An exposed leucine, set among the hydrophobic side chains of a helix, marks this site on cyclic pyranopterin monophosphate synthase from Aphanomyces invadans. The binder is a 69-residue miniprotein. All structures and effects described here come from a computational model and, though plausible, have not been measured.

Target sequence: MALPPVLRLRQLGRAAIPRRAKHGLTHVNPENQPNMVDVTEKAITERSAVARSIVRFPAGVLDSLRHDAELMSKKGPVLTTAILAGVMGAKKTSDLIPFCHPLALNDCKVTLHVQDDDSTVHIQCAVKCTGRTGVEMEALTGASIAALCVYDMCKALSHDLIIEETRLLSKTGGKAPFLHRDT

Starting design: EELLKTDDPDAVDVVIELDPESSDPENPLYNIYINLGGINHATKGLPQEFAKMFAEIAQEFIKKLEAAQ

Predicted starting complex, target first:
């Protein structure tokens, strides 16, 4: 079936109440000033994090899928689909990780590239927000879900794919910044 | 061509369109634009078969989102 010149697929959100704006209006002092407790200990800053995941392919499998900068599987374009999965993973972190609270992300960039010389796909998830908590879990979740999407789309060719490393590369904006050094 | 407004954090908008620089009608190239609650990504220059398969992926993804609500 041929594609039209423009195809749009859209779903509007169904949340009637902003879930990420959960100020505790139940803490009321005589002046009715909620949310005064603990505000000064957690400054609102620009916060960022970058995480990485690496998916290793058995010999020959990656080459068989390669089409320019993309990987074409029987289920579709692997890297493009993994971007969708990774961004949604980062946005849904609070639904999956029990101690994570909903955050409004200012930016989420999922990038994937093929390393031909060692038969791997390298995935990065870079997340930014403005708030009182870091976004390292959102970055880690985004990278992880993108890696699982790569695995799922390619597993018909081999069950020997390995997600070798998911780790934090950097975080900024909190009291304890972090930068990973490769060794 | 026009992406969804960014003020709905739960909204999903996927646009697949013919690349305006695609000159070969036997090998059309497509661009994919993804908006996930105001966060945008683009993948450009995909052959038609990849774009068609991604359209099916995006439709199934949206169906799963609707079922989860």

The leucine is target L84, which meets binder I34, L36, F54 and F61. The binder's first strand also pairs with the target's N-terminal segment through backbone hydrogen bonds to P5, L7, L9 and Q11.

## Mutant 1: E2N/F54Y

E2N/F54Y is predicted to bind much more weakly than the starting design. Binder E2 only grazes target R8 and R10, whereas F54 rests against target P77, T80 and L84. The mutant cannot be placed reliably, so a poor fit of the added hydroxyl in this largely nonpolar patch is only an inference.

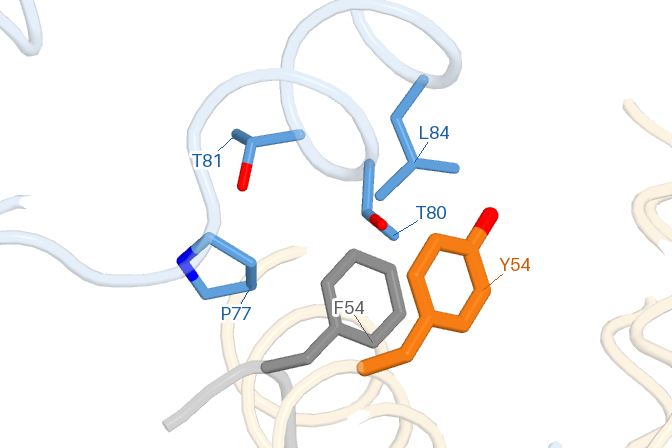
Binder F54Y, with the old side chain in gray, the new one in orange, and target P77, T80, T81 and L84 in blue. Dashes in these pictures mark polar contacts in a single prediction; only those that persist from model to model count as bonds in the text.

## Mutant 2: L18M/P47L

The calculation strongly disfavors L18M/P47L. Binder L18 pairs with target P5 through its backbone, which methionine could also do, and P47 lies against target H67. Removing proline may loosen the turn into the binder's helix, but no dependable structure emerges to test this.

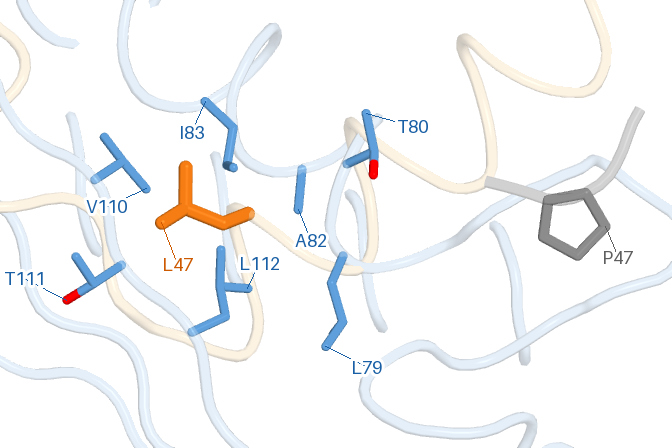
Binder P47L, overlaid on the earlier design's pose, with target L79, T80, I83 and V110.

## Mutant 3: E1N/F54R

E1N/F54R brings a large predicted loss. Binder E1 hardly reaches target R8, while arginine at 54 puts a charge where a phenyl ring covered target P77, T80 and L84. Burying that charge would probably be costly, although the new contacts are uncertain.

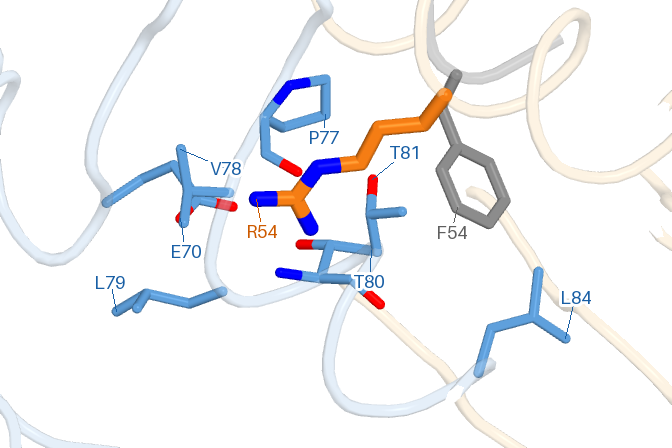
Binder F54R, superimposed on the earlier design's pose, with target E70, P77, T80 and L84.

## Mutant 4: M53L/F54Y

Predicted affinity is lower for M53L/F54Y. Binder M53 lies along the target loop at K74, K75 and G76, which a branched leucine may follow less easily, and position 54 again gains a hydroxyl. With no well-defined complex, the two effects cannot be separated.

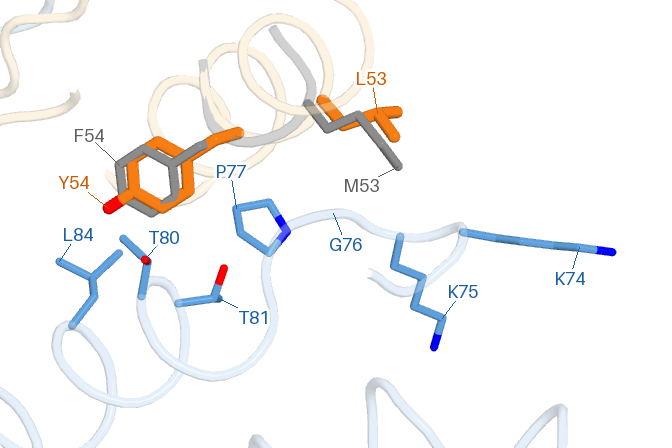
Binder M53L/F54Y with target K74, K75, G76, P77, T80 and L84.

## Mutant 5: Q48L/Q59R

Q48L/Q59R is disfavored by the calculation. Binder position 48 still touches target L3, and 59 still touches target L9, so the contacts at these helix positions do not explain the result.

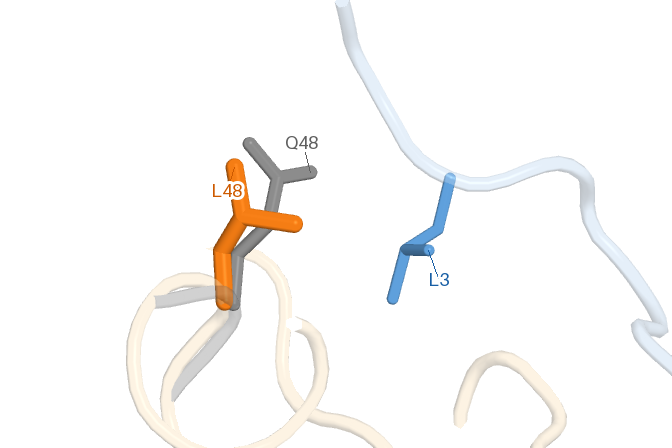
Binder Q48L beside target L3, with the old binder overlaid on the new pose.

## Mutant 6: A58G/E66D

A58G/E66D is predicted to bind more weakly. This is despite a hydrogen bond from binder D66 to target Q11, where E66 simply made contact, and new packing between binder V14 and target L9. Binder position 58 only brushes target L9 in either form. Glycine and aspartate are both poorer helix formers than the residues they replace, which may outweigh the added contacts.

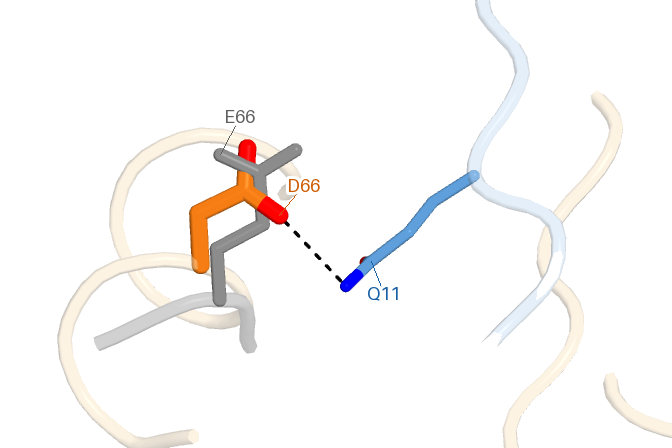
Binder E66D beside target Q11.

## Mutant 7: V14L/Y30K

Predicted affinity falls sharply with V14L/Y30K. Binder V14 pairs with the backbone of target L9, and Y30 lies against target L3. The mutant's placement is unresolved, but leucine favors strands less than valine does and lysine lacks tyrosine's flat ring, so either could contribute.

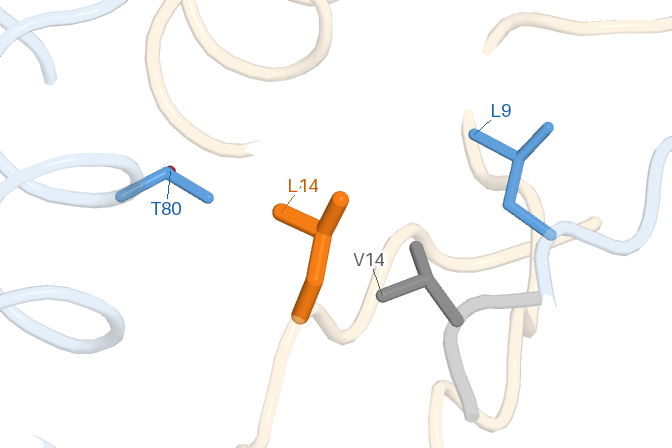
Binder V14L, overlaid on the earlier design's pose, with target L9 and T80.

## Mutant 8: A11L/H41M

A11L/H41M is heavily disfavored in the model. Binder A11 skims target Q11, L12 and G13, while H41 sits against target I83, K109 and V110. Extra bulk at 11 or lost polarity at 41 could be responsible, but the modelled complex is too uncertain to tell.

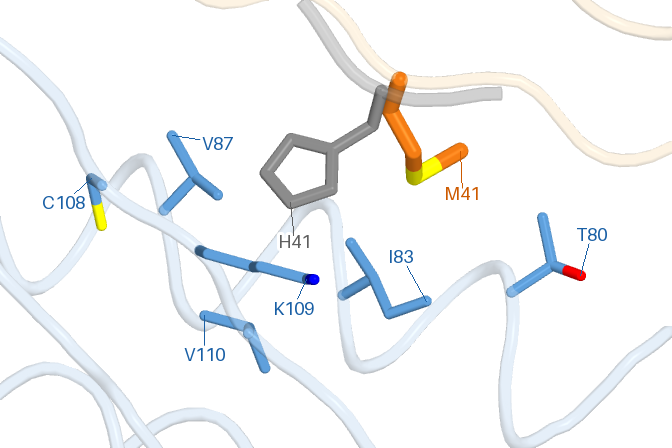
Binder H41M with target I83, V87, C108, K109 and V110.

## Mutant 9: A11M/F54E

A11M/F54E gives a predicted loss. It enlarges the lightly engaged binder A11 and offers a carboxylate to target P77, T80 and L84 in place of an aromatic ring. That chemistry seems poorly matched, though no trustworthy arrangement is found.

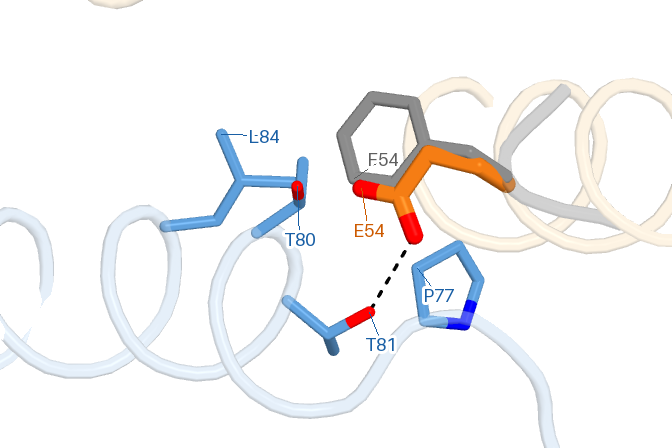
Binder F54E with target P77, T80, T81 and L84.

## Mutant 10: F54G/A55S

Much weaker binding is predicted for F54G/A55S, and the starting design remains the best design so far. Glycine removes the ring that met target P77, T80 and L84 and may destabilize the binder's helix. Serine adds polarity where binder A55 lightly touched target L7 and L9. The mutant's own contacts cannot be assigned.

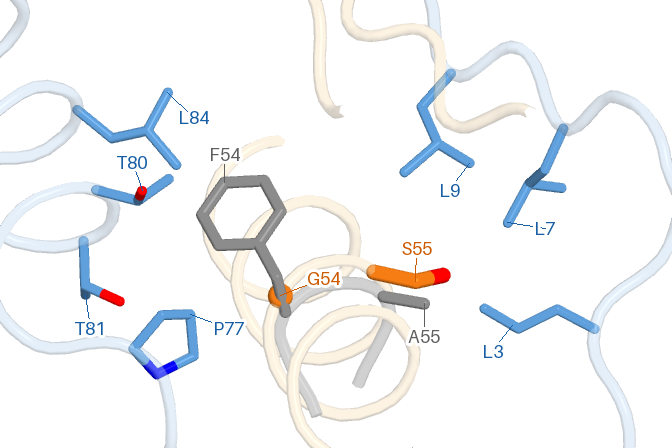
Binder F54G/A55S with target L7, L9, P77, T80 and L84.

## Mutant 11: I62F/L65A

I62F/L65A is predicted to bind much more tightly, and both mutations are carried forward. Binder I62 packed only against target L9, whereas F62 reaches target L9, R10, Q11, L84 and M88. The larger ring bridges the target's N-terminal segment and its helix, a plausible source of the gain. Binder A65, like L65, scarcely meets target Q11 and M88, but it may make room for the ring, so neither mutation can be credited alone.

Elsewhere, a backbone hydrogen bond to target K91 passes from binder P9 to D10, which also forms a salt bridge with it, and binder A11 meets target R10. Binder L36 and Q69 lose contact with target L84 and R14, respectively.

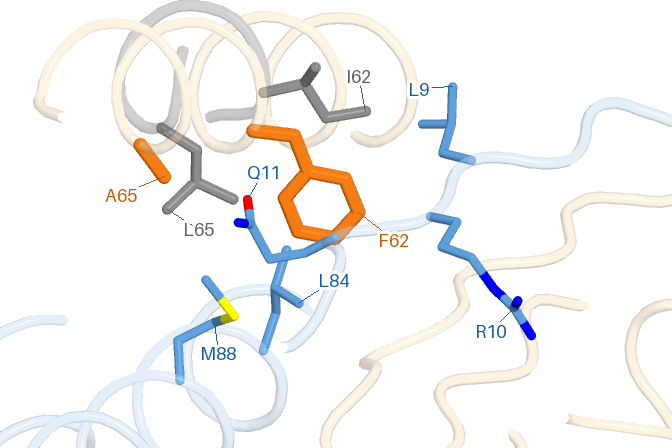
Binder I62F/L65A with target L9, R10, Q11, L84 and M88.

## Mutant 12: P47Y/F61Y

P47Y/F61Y has far lower predicted affinity than the best design so far. In that design, binder P47 touches target H67 and M72, and F61 lies on target L84, A85 and M88. A hydroxyl may be unwelcome on this hydrophobic helix face, or tyrosine may fit badly in place of proline. The model settles on no clear complex to decide between them.

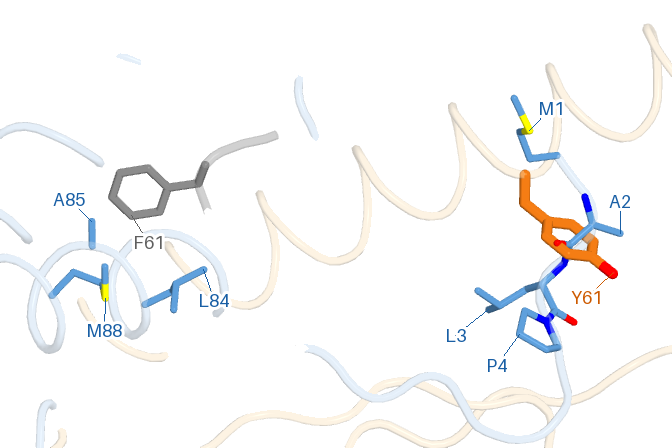
Binder F61Y, superimposed on the earlier design's pose, with target L84, A85 and M88.

## Mutant 13: H41Q/F50H

The calculation favors H41Q/F50H, which becomes the best design so far. Binder Q41 keeps the hydrogen bonds that histidine made to the backbone of target C108 and V110, as suits an amide, but no longer leans on target I83. Binder H50 retains target M72 and trades P77 for H67. The salt bridge from binder D10 to target K91 is lost, as is the packing of binder V12 on target K91 and binder F62 on target M88. These contacts do not readily account for the gain.

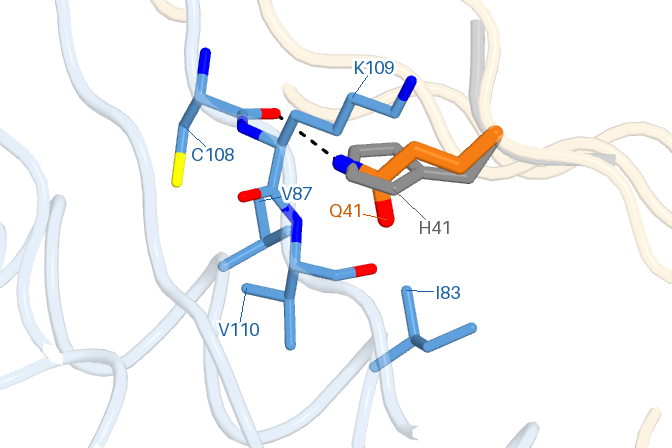
Binder H41Q with target I83, V87, C108, K109 and V110.

## Mutant 14: E17Q/I32S

For E17Q/I32S, the predicted loss is large. Binder E17 lies against target V6, and I32 against target T80. Glutamine preserves size while removing charge, and serine strips hydrophobic bulk from the binder's second strand. The latter might disturb both fold and interface, but there is no reliable structure to confirm it.

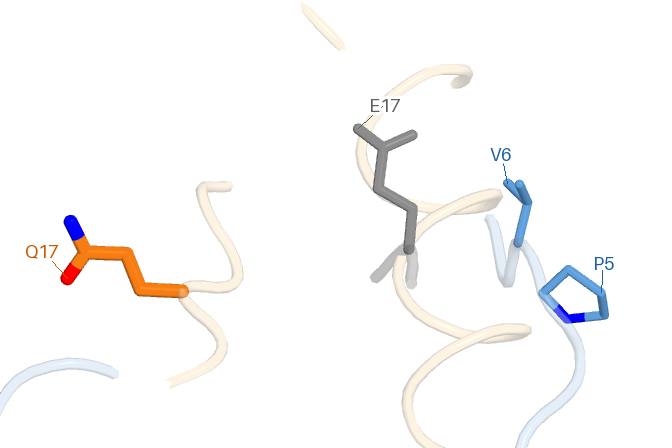
Binder E17Q, overlaid on the earlier design's pose, with target P5 and V6.

## Mutant 15: D13E/L18E

Predicted affinity is higher with D13E/L18E, and both mutations are kept. The longer acid at binder position 13 moves its salt bridge from target R10 to R8, while E18 preserves the backbone pairing with target P5. Binder D8 gains a salt bridge to target K91, D10 a hydrogen bond to the backbone of target L105, and I34 a contact with target V87. Added negative charge may suit the target's arginine-bearing segment, although neither mutation is tested alone.

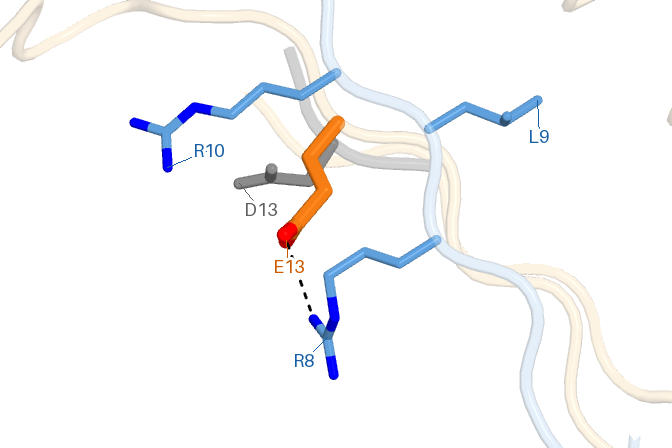
Binder D13E with target R8, L9 and R10.

## The final design and the target's preferences

The best design overall carries D13E/L18E/H41Q/F50H/I62F/L65A. Its interface is modelled with confidence, and it is predicted to bind much more tightly than the start.

Final design: EELLKTDDPDAVEVVIEEDPESSDPENPLYNIYINLGGINQATKGLPQEHAKMFAEIAQEFFKKAEAAQ

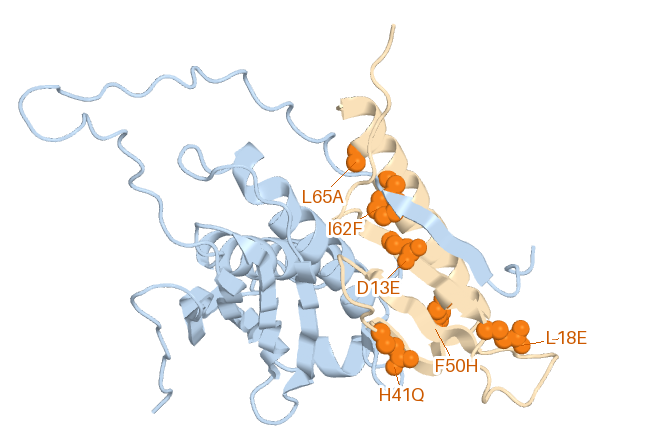
The whole final complex, with the target in pale blue, the binder in pale orange, and side chains that differ from the start as orange spheres.

The predictions favor a binder strand whose positions 12, 14, 16 and 18 pair with the backbone of target Q11, L9, L7 and P5. Acidic side chains complement the nearby charges, with binder E13 facing target R8 and binder D8 and D10 facing target K91. Polar residues are accommodated at binder 41 and 50, although Q41 is not among the final model's main contacts.

Around target L84, the calculation favors phenylalanines at binder 54, 61 and 62, the last paired with a small residue at 65. Aliphatic side chains at binder 32, 34 and 36 extend this cover from target T80 to V87. The changes to avoid, inferred only from paired mutations, are a hydroxyl, a charge or glycine at binder 54, a hydroxyl at 61 or 32, replacement of P47, and residues likely to weaken the binder's helix or pairing strand.